Target, a heme-binding protein: MAISLDEANKIVAGAIAKANELNIKINVAVVDAGGRLLAFNRMDGAIWGGAYGSQGKAVASAAFGRSSGELQERSESPIMKGILSAEGGHGIPSQGGLPVRRNGVVDGAVGVGGGTSQEDEDCSAAGIATIS

Starting nanobody: QVQLVESGGGLVQAGGSLRLSCAASGYTDSILAYGWYRQAPGKERELVAGILTASGRTYYADSVKGRFTISRDNAKNTVYLQMNSLKPEDTAVYYCAALTDDPSPPDYWGQGTQVTVSS

Computed backbone of the complex, before any changes:
Amino acid sequence: MAISLDEANKIVAGAIAKANELNIKINVAVVDAGGRLLAFNRMDGAIWGGAYGSQGKAVASAAFGRSSGELQERSESPIMKGILSAEGGHGIPSQGGLPVRRNGVVDGAVGVGGGTSQEDEDCSAAGIATIS
Amino acid sequence: QVQLVESGGGLVQAGGSLRLSCAASGYTDSILAYGWYRQAPGKERELVAGILTASGRTYYADSVKGRFTISRDNAKNTVYLQMNSLKPEDTAVYYCAALTDDPSPPDYWGQGTQVTVSS
């Protein structure tokens, strides 16, 4: 099932709630299975470069159906780079993104930037948990 | 662990078509994505088309979109590149490539097949 806007907004809210618990400022993006943006918020005080980082991590995670952290060791692969840049895409194979998988299907992904790599991933996980 | 063998290259006149094949063997279940790359003389190797094994989603370089189609036959572990409306600038060695889920992988590459498009 496709991620609805209501679901995407819940994911964003959950990620931000986790960021507040961690006392960090994040950008959070939710994309569909094709890597197209569904929802995005930047917290006050979050660095604007994380808007691109969060979206890129979500794109990478949606494209491969894996956490963007699992892709990190392959970040220099010409195949990884080629696919993530194709069709104007700007996927970022760096920790902080997680796929939204339901019934064995990748329906989209979440990406977070602004904390440490693990904090970013924790925020993404907290966001996904709001719609489980 | 994975071997890739390309075939189908050759000489063709501009406007013509070719179909490249890439047969994969070995630990093919570990493959996340296949790609077709090309390298023309004096240029860097570039992605032409890619396909993800889980979803079947495809990706194309802008220069070939609408003219080239990547596809996959899971039963044969074979990936194809259908090249239509060929232009002299498509002349290159075409490589099949595979990305695996191994944590310390090289990418796997075929030996390449020459495509020459005459004007």

The site is largely helical, with a hydrophobic surface (target Phe64, Pro78, Ile79, Ile83) bordered by target Arg66 and Arg74. The nanobody initially covers it with CDR2, CDR3 and framework residues. Numbering is sequential along each chain, not by an antibody scheme. All structures and binding changes are computational predictions, not observations.

## Mutant 1

In p.Leu52Phe + p.Asp101Arg, the original CDR2 leucine rests against target Ala63, Phe64 and Ile83, and the CDR3 aspartate forms a salt bridge with target Arg66. Predicted binding is far down on the running best. No reliable pose emerges. Crowding by phenylalanine or repulsion between arginines could be responsible.

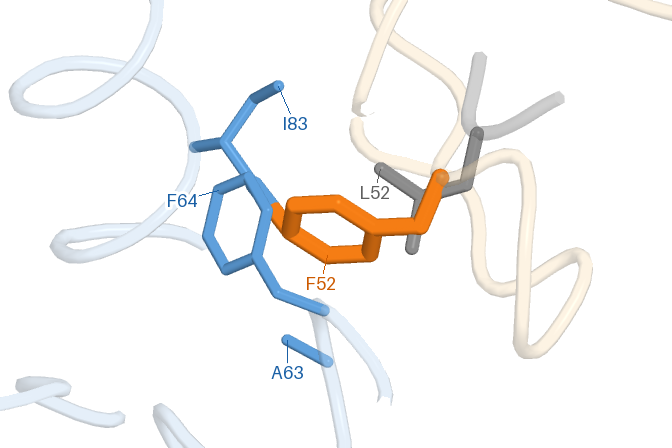
Binder p.Leu52Phe (old side chain gray, new orange) with target Ala63, Phe64 and Ile83 (blue). These views use one predicted model apiece and draw its polar contacts as dashes; the text counts only contacts that most of the models share.

## Mutant 2

The change p.Asp107Glu lengthens a CDR3 side chain that hydrogen-bonds to target Ser77 and the Ile79 backbone. The mutant is predicted to bind about as strongly as the running best. Glutamate keeps only the Ser77 bond, but the pose shifts, and new packing by binder Leu32 and Leu47 may compensate.

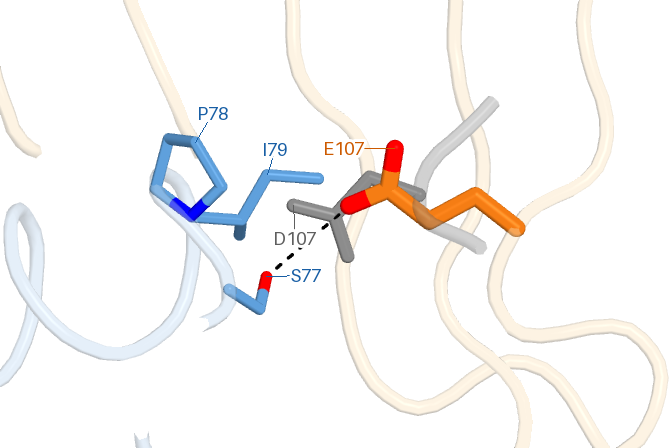
Binder p.Asp107Glu with target Ser77, Pro78 and Ile79.

## Mutant 3

In p.Thr58Arg + p.Asp101Leu, the CDR2 threonine grazes target Glu87, while the aspartate pairs with target Arg66. The modelled consequence for complex formation is a gain, and both changes enter the running best. Leu101 lies against target Arg66, Glu70 and Leu71, whereas Arg58 only brushes target Ile83 and Ala86. The pose shifts, bringing binder Leu47 onto target Pro78 and Ile79. Nonpolar packing may outweigh the lost salt bridge, although neither change is isolated.

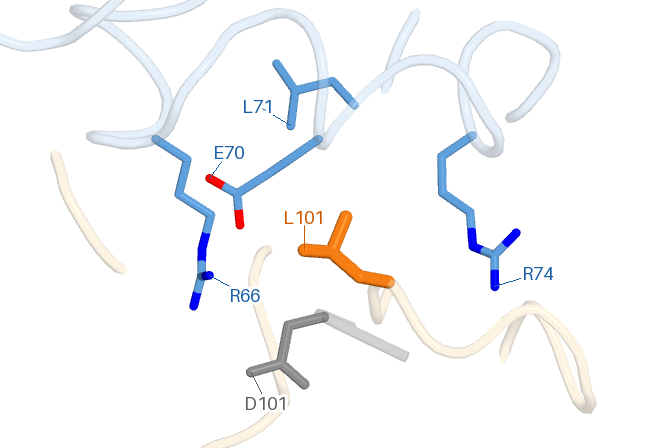
Binder p.Asp101Leu with target Arg66, Glu70, Leu71 and Arg74.

## Mutant 4

The change p.Pro105Gly replaces a CDR3 proline with no persistent target contact. Computed binding is down relative to the running best. Glycine scarcely reaches target Arg74, and binder Pro103 gains contact with target Glu73. The contacts do not explain the loss; added loop flexibility might.

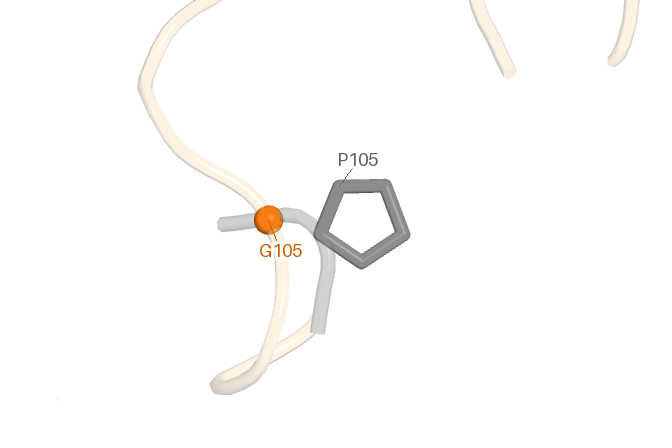
Binder p.Pro105Gly, with no target residue near enough to draw.

## Mutant 5

In p.Ser55Ile, the CDR2 serine touches target Ala63 and hydrogen-bonds to its backbone. The mutant is expected to bind less strongly than the running best. Isoleucine keeps the contact but lacks a hydroxyl for the bond, a likely cause. Binder Arg57 also loses its bond to the target Gly89 backbone.

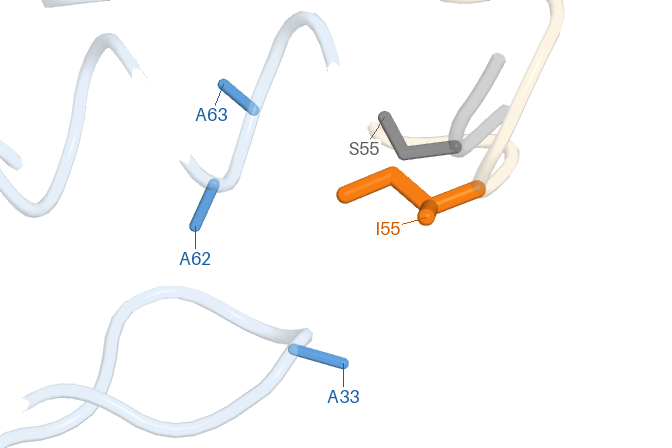
Binder p.Ser55Ile with target Ala33, Ala62 and Ala63.

## Mutant 6

The pair p.Leu101Glu + p.Pro106Gly replaces the leucine lying on target Arg66, Glu70 and Leu71 and a CDR3 proline resting on target Arg74. The predicted effect on complex formation is a large loss. Glutamate restores the Arg66 salt bridge but forfeits the packing and a backbone bond to Arg74, which glycine hardly reaches. Charge pairing apparently cannot offset the lost contacts and a looser loop.

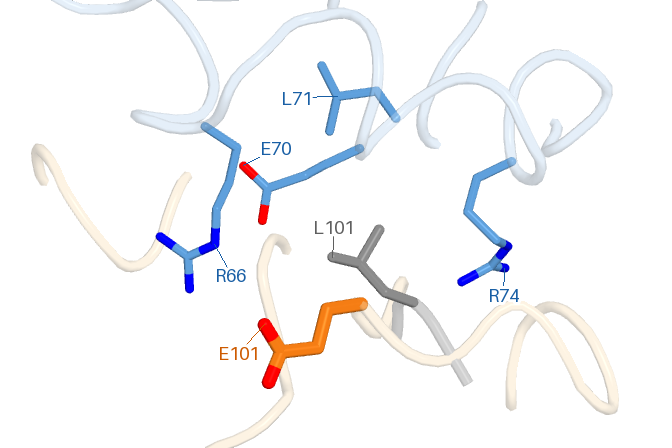
Binder p.Leu101Glu with target Arg66, Glu70, Leu71 and Arg74.

## Mutant 7

In p.Ile51Val + p.Tyr59Ser, both in CDR2, the isoleucine grazes target Ile83 and the tyrosine covers target Gly82 and Ile83. Modelled binding falls far below the running best. The complex cannot be placed with confidence. Loss of the tyrosine's packing is a plausible cause, although valine may contribute.

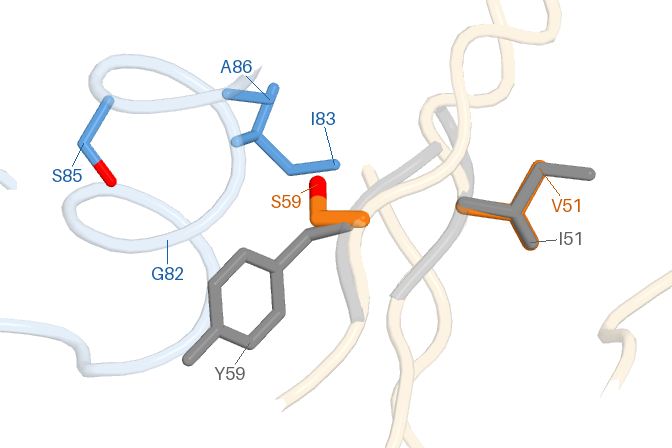
Binder p.Ile51Val + p.Tyr59Ser, overlaid on the earlier design's pose, with target Gly82, Ile83, Ser85 and Ala86.

## Mutant 8

The pair p.Arg58Thr + p.Thr100Ser reverts the arginine that brushes target Ile83 and Ala86 and trims a CDR3 threonine whose backbone bonds to target Arg74. The mutant is predicted to bind more weakly than the running best. Ser100 retains that bond, but binder Tyr37 and Leu47 return to their starting contacts. This suggests that Arg58 helps set the pose, though the serine's share is unresolved.

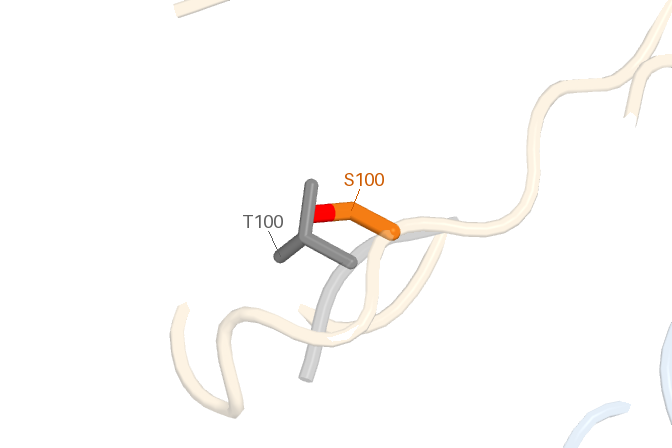
Binder p.Thr100Ser, with no target residue near enough to draw.

## Mutant 9

The change p.Leu52Ala shortens the side chain facing target Ala63, Phe64 and Ile83. The computed consequence is a large gain, and Ala52 joins Arg58 and Leu101 in the running best. Alanine still meets Phe64 and Ile83 but no longer Ala63. No added contact explains the gain; a smaller residue may let CDR2 settle with less strain.

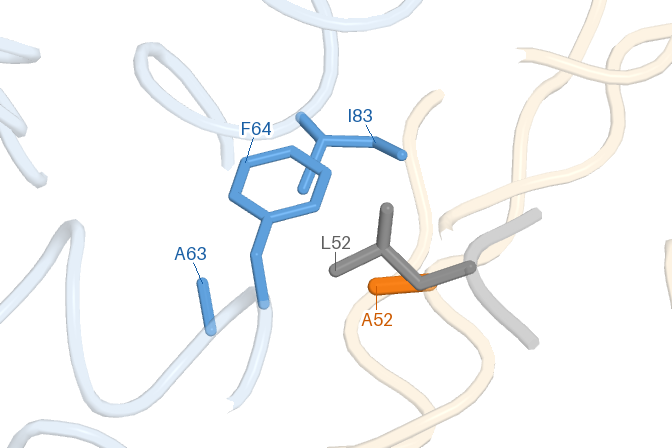
Binder p.Leu52Ala with target Ala63, Phe64 and Ile83.

## Mutant 10

In p.Ala97Tyr + p.Pro106Asp, the CDR3 alanine grazes target Ile79 and the proline's backbone bonds to target Arg74. Predicted binding is essentially flat, and the running best stands. Tyr97 sits against Ile79, while Asp106 makes no lasting contact, so the effects may cancel.

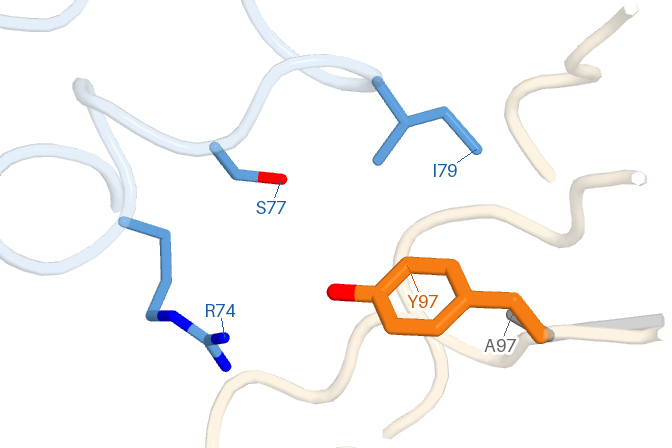
Binder p.Ala97Tyr with target Arg74, Ser77 and Ile79.

## Mutant 11

The CDR1 pair p.Leu32Ile + p.Ala33Tyr replaces a leucine lying against target Arg66 and an alanine just reaching target Phe64, Ile79 and Ile83. The mutant is expected to bind far less strongly than the running best. Both new residues engage Phe64, but the pose shifts, and binder Tyr37 and Leu47 lose target Ile79. The added bulk may lever the framework away.

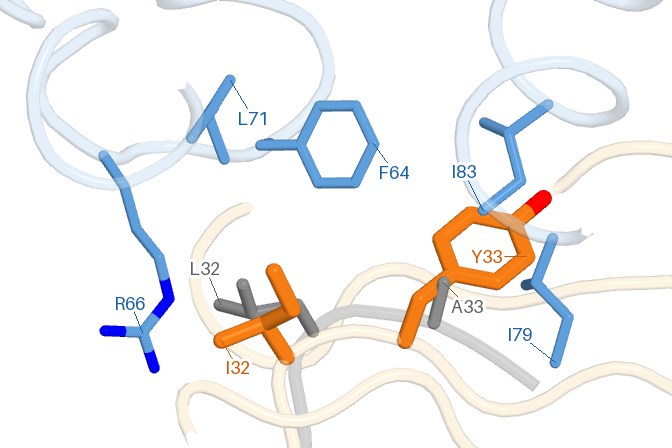
Binder p.Leu32Ile + p.Ala33Tyr with target Phe64, Arg66, Leu71, Ile79 and Ile83.

## Mutant 12

In p.Tyr59Thr + p.Thr100Asp, the tyrosine covers target Gly82 and Ile83, and the threonine's backbone bonds to target Arg74. Modelled complex formation shows little difference, and neither change is kept. Thr59 preserves the packing and adds a bond to the Gly82 backbone, perhaps making up for its smaller size. Asp100 retains the Arg74 bond, which does not use its side chain.

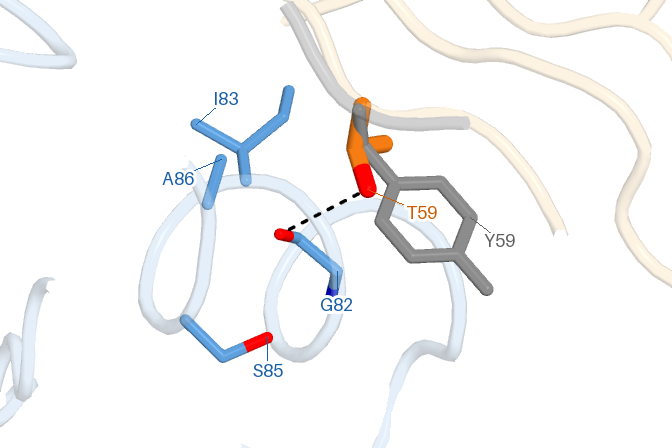
Binder p.Tyr59Thr with target Gly82, Ile83, Ser85 and Ala86.

## Mutant 13

The pair p.Ile51Leu + p.Leu101Pro alters an isoleucine skimming target Ile83 and a leucine now resting on target Glu70 and Leu71. Computed binding is about level with the running best, which is retained. Both new residues touch the target only lightly, suggesting that close packing at position 101 is dispensable here, or that proline's rigidity compensates.

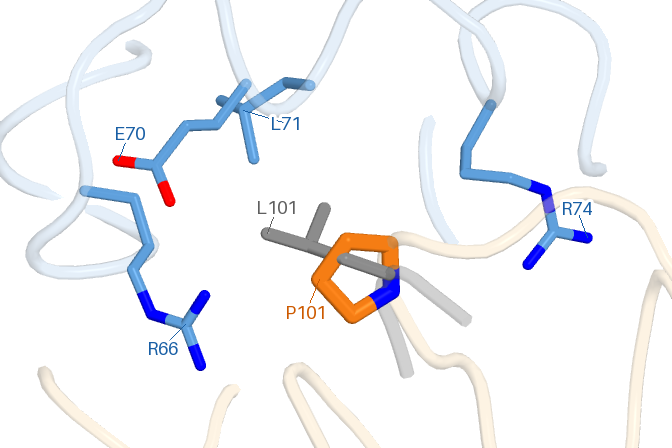
Binder p.Leu101Pro with target Arg66, Glu70, Leu71 and Arg74.

## Mutant 14

In p.Tyr34Met + p.Tyr59Lys, the CDR1 tyrosine grazes target Ile79 and the CDR2 tyrosine covers target Gly82 and Ile83. The mutant is predicted to bind less strongly than the running best. Met34 remains peripheral, while Lys59 trades Ile83 for target Ala86 and binder Leu99 loses Ile79. Poorer coverage of these isoleucines probably matters, and either change could contribute.

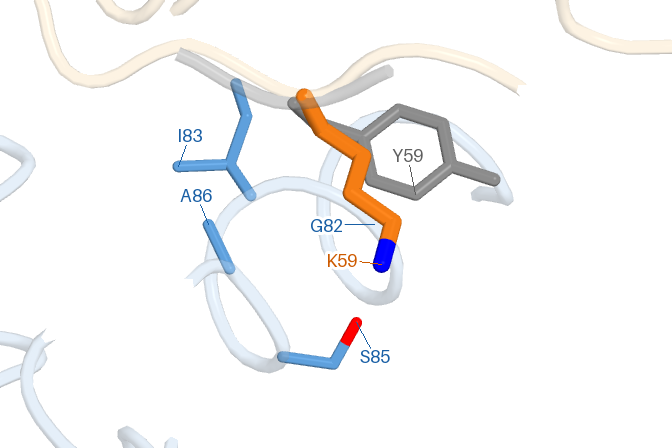
Binder p.Tyr59Lys with target Gly82, Ile83, Ser85 and Ala86.

## Mutant 15

The pair p.Leu32Glu + p.Tyr59Phe replaces the leucine beside target Arg66 and the tyrosine over target Gly82 and Ile83. The predicted consequence is no appreciable difference, and the running best stands. Glu32 forms a salt bridge with Arg66 in place of packing, apparently an even exchange. Phe59 keeps the ring's contacts, suggesting that the hydroxyl is unnecessary.

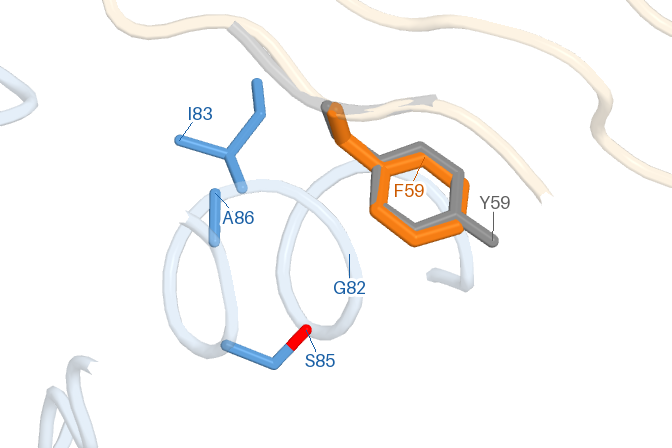
Binder p.Tyr59Phe with target Gly82, Ile83, Ser85 and Ala86.

## Mutant 16

In p.Ala52Ile + p.Pro106Ala, the alanine meets target Phe64 and Ile83, and the proline's backbone bonds to target Arg74. Modelled binding is sharply down on the running best. Ile52 reaches the same residues, but the pose shifts, binder Leu47 leaves target Pro78 and Ile79, and Ala106 loses the Arg74 bond. Crowding at position 52 would agree with mutants 1 and 9, although removing the proline may also count.

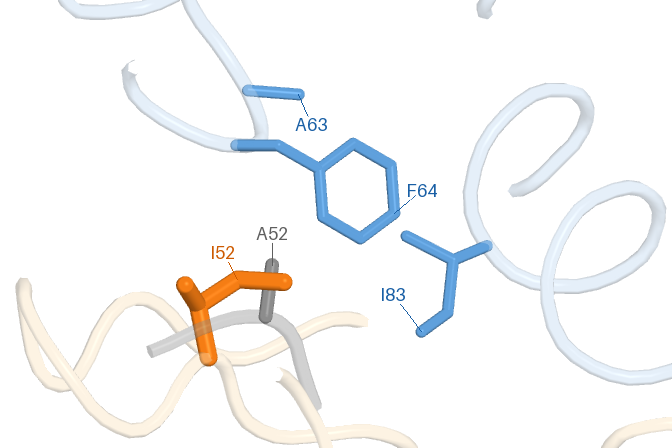
Binder p.Ala52Ile with target Ala63, Phe64 and Ile83.

## Final design and target preferences

The overall best is mutant 9, which carries p.Leu52Ala + p.Thr58Arg + p.Asp101Leu. It is predicted to bind far better than the starting nanobody, through a confidently modelled interface.

Final sequence: QVQLVESGGGLVQAGGSLRLSCAASGYTDSILAYGWYRQAPGKERELVAGIATASGRRYYADSVKGRFTISRDNAKNTVYLQMNSLKPEDTAVYYCAALTLDPSPPDYWGQGTQVTVSS

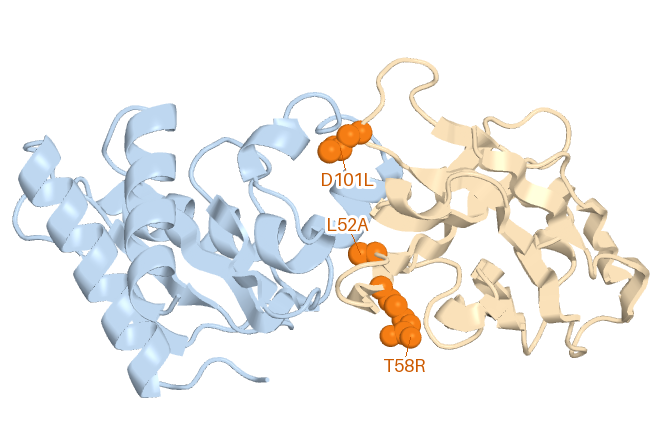
The final complex, with the target pale blue, the binder pale orange and side chains that differ from the start as orange spheres.

The predictions favor close nonpolar coverage of the target's helices. Binder Tyr37 and Leu47 cover target Pro78 and Ile79, and binder Leu99 meets target Arg74, Ile79 and Met80. The clearest preference is for a small side chain at binder position 52, opposite target Phe64 and Ile83. Position 59 appears to need a residue that stays on target Ile83, as tyrosine, phenylalanine and threonine do.

Around this core, the predictions favor a hydrogen-bonding serine at binder position 55, proline at 105, and Arg58 together with a nonpolar residue at 101. Binder Arg57 bonds to the target backbone, while target Arg74 is held by binder Asp107 and the backbones of Thr100 and Pro106. Salt bridges to target Arg66 bring no evident advantage. The changes to avoid, mostly inferred from paired substitutions, are bulk at binder positions 33 and 52, serine or lysine at 59, charge at 101, and glycine in place of the CDR3 prolines at 105 and 106.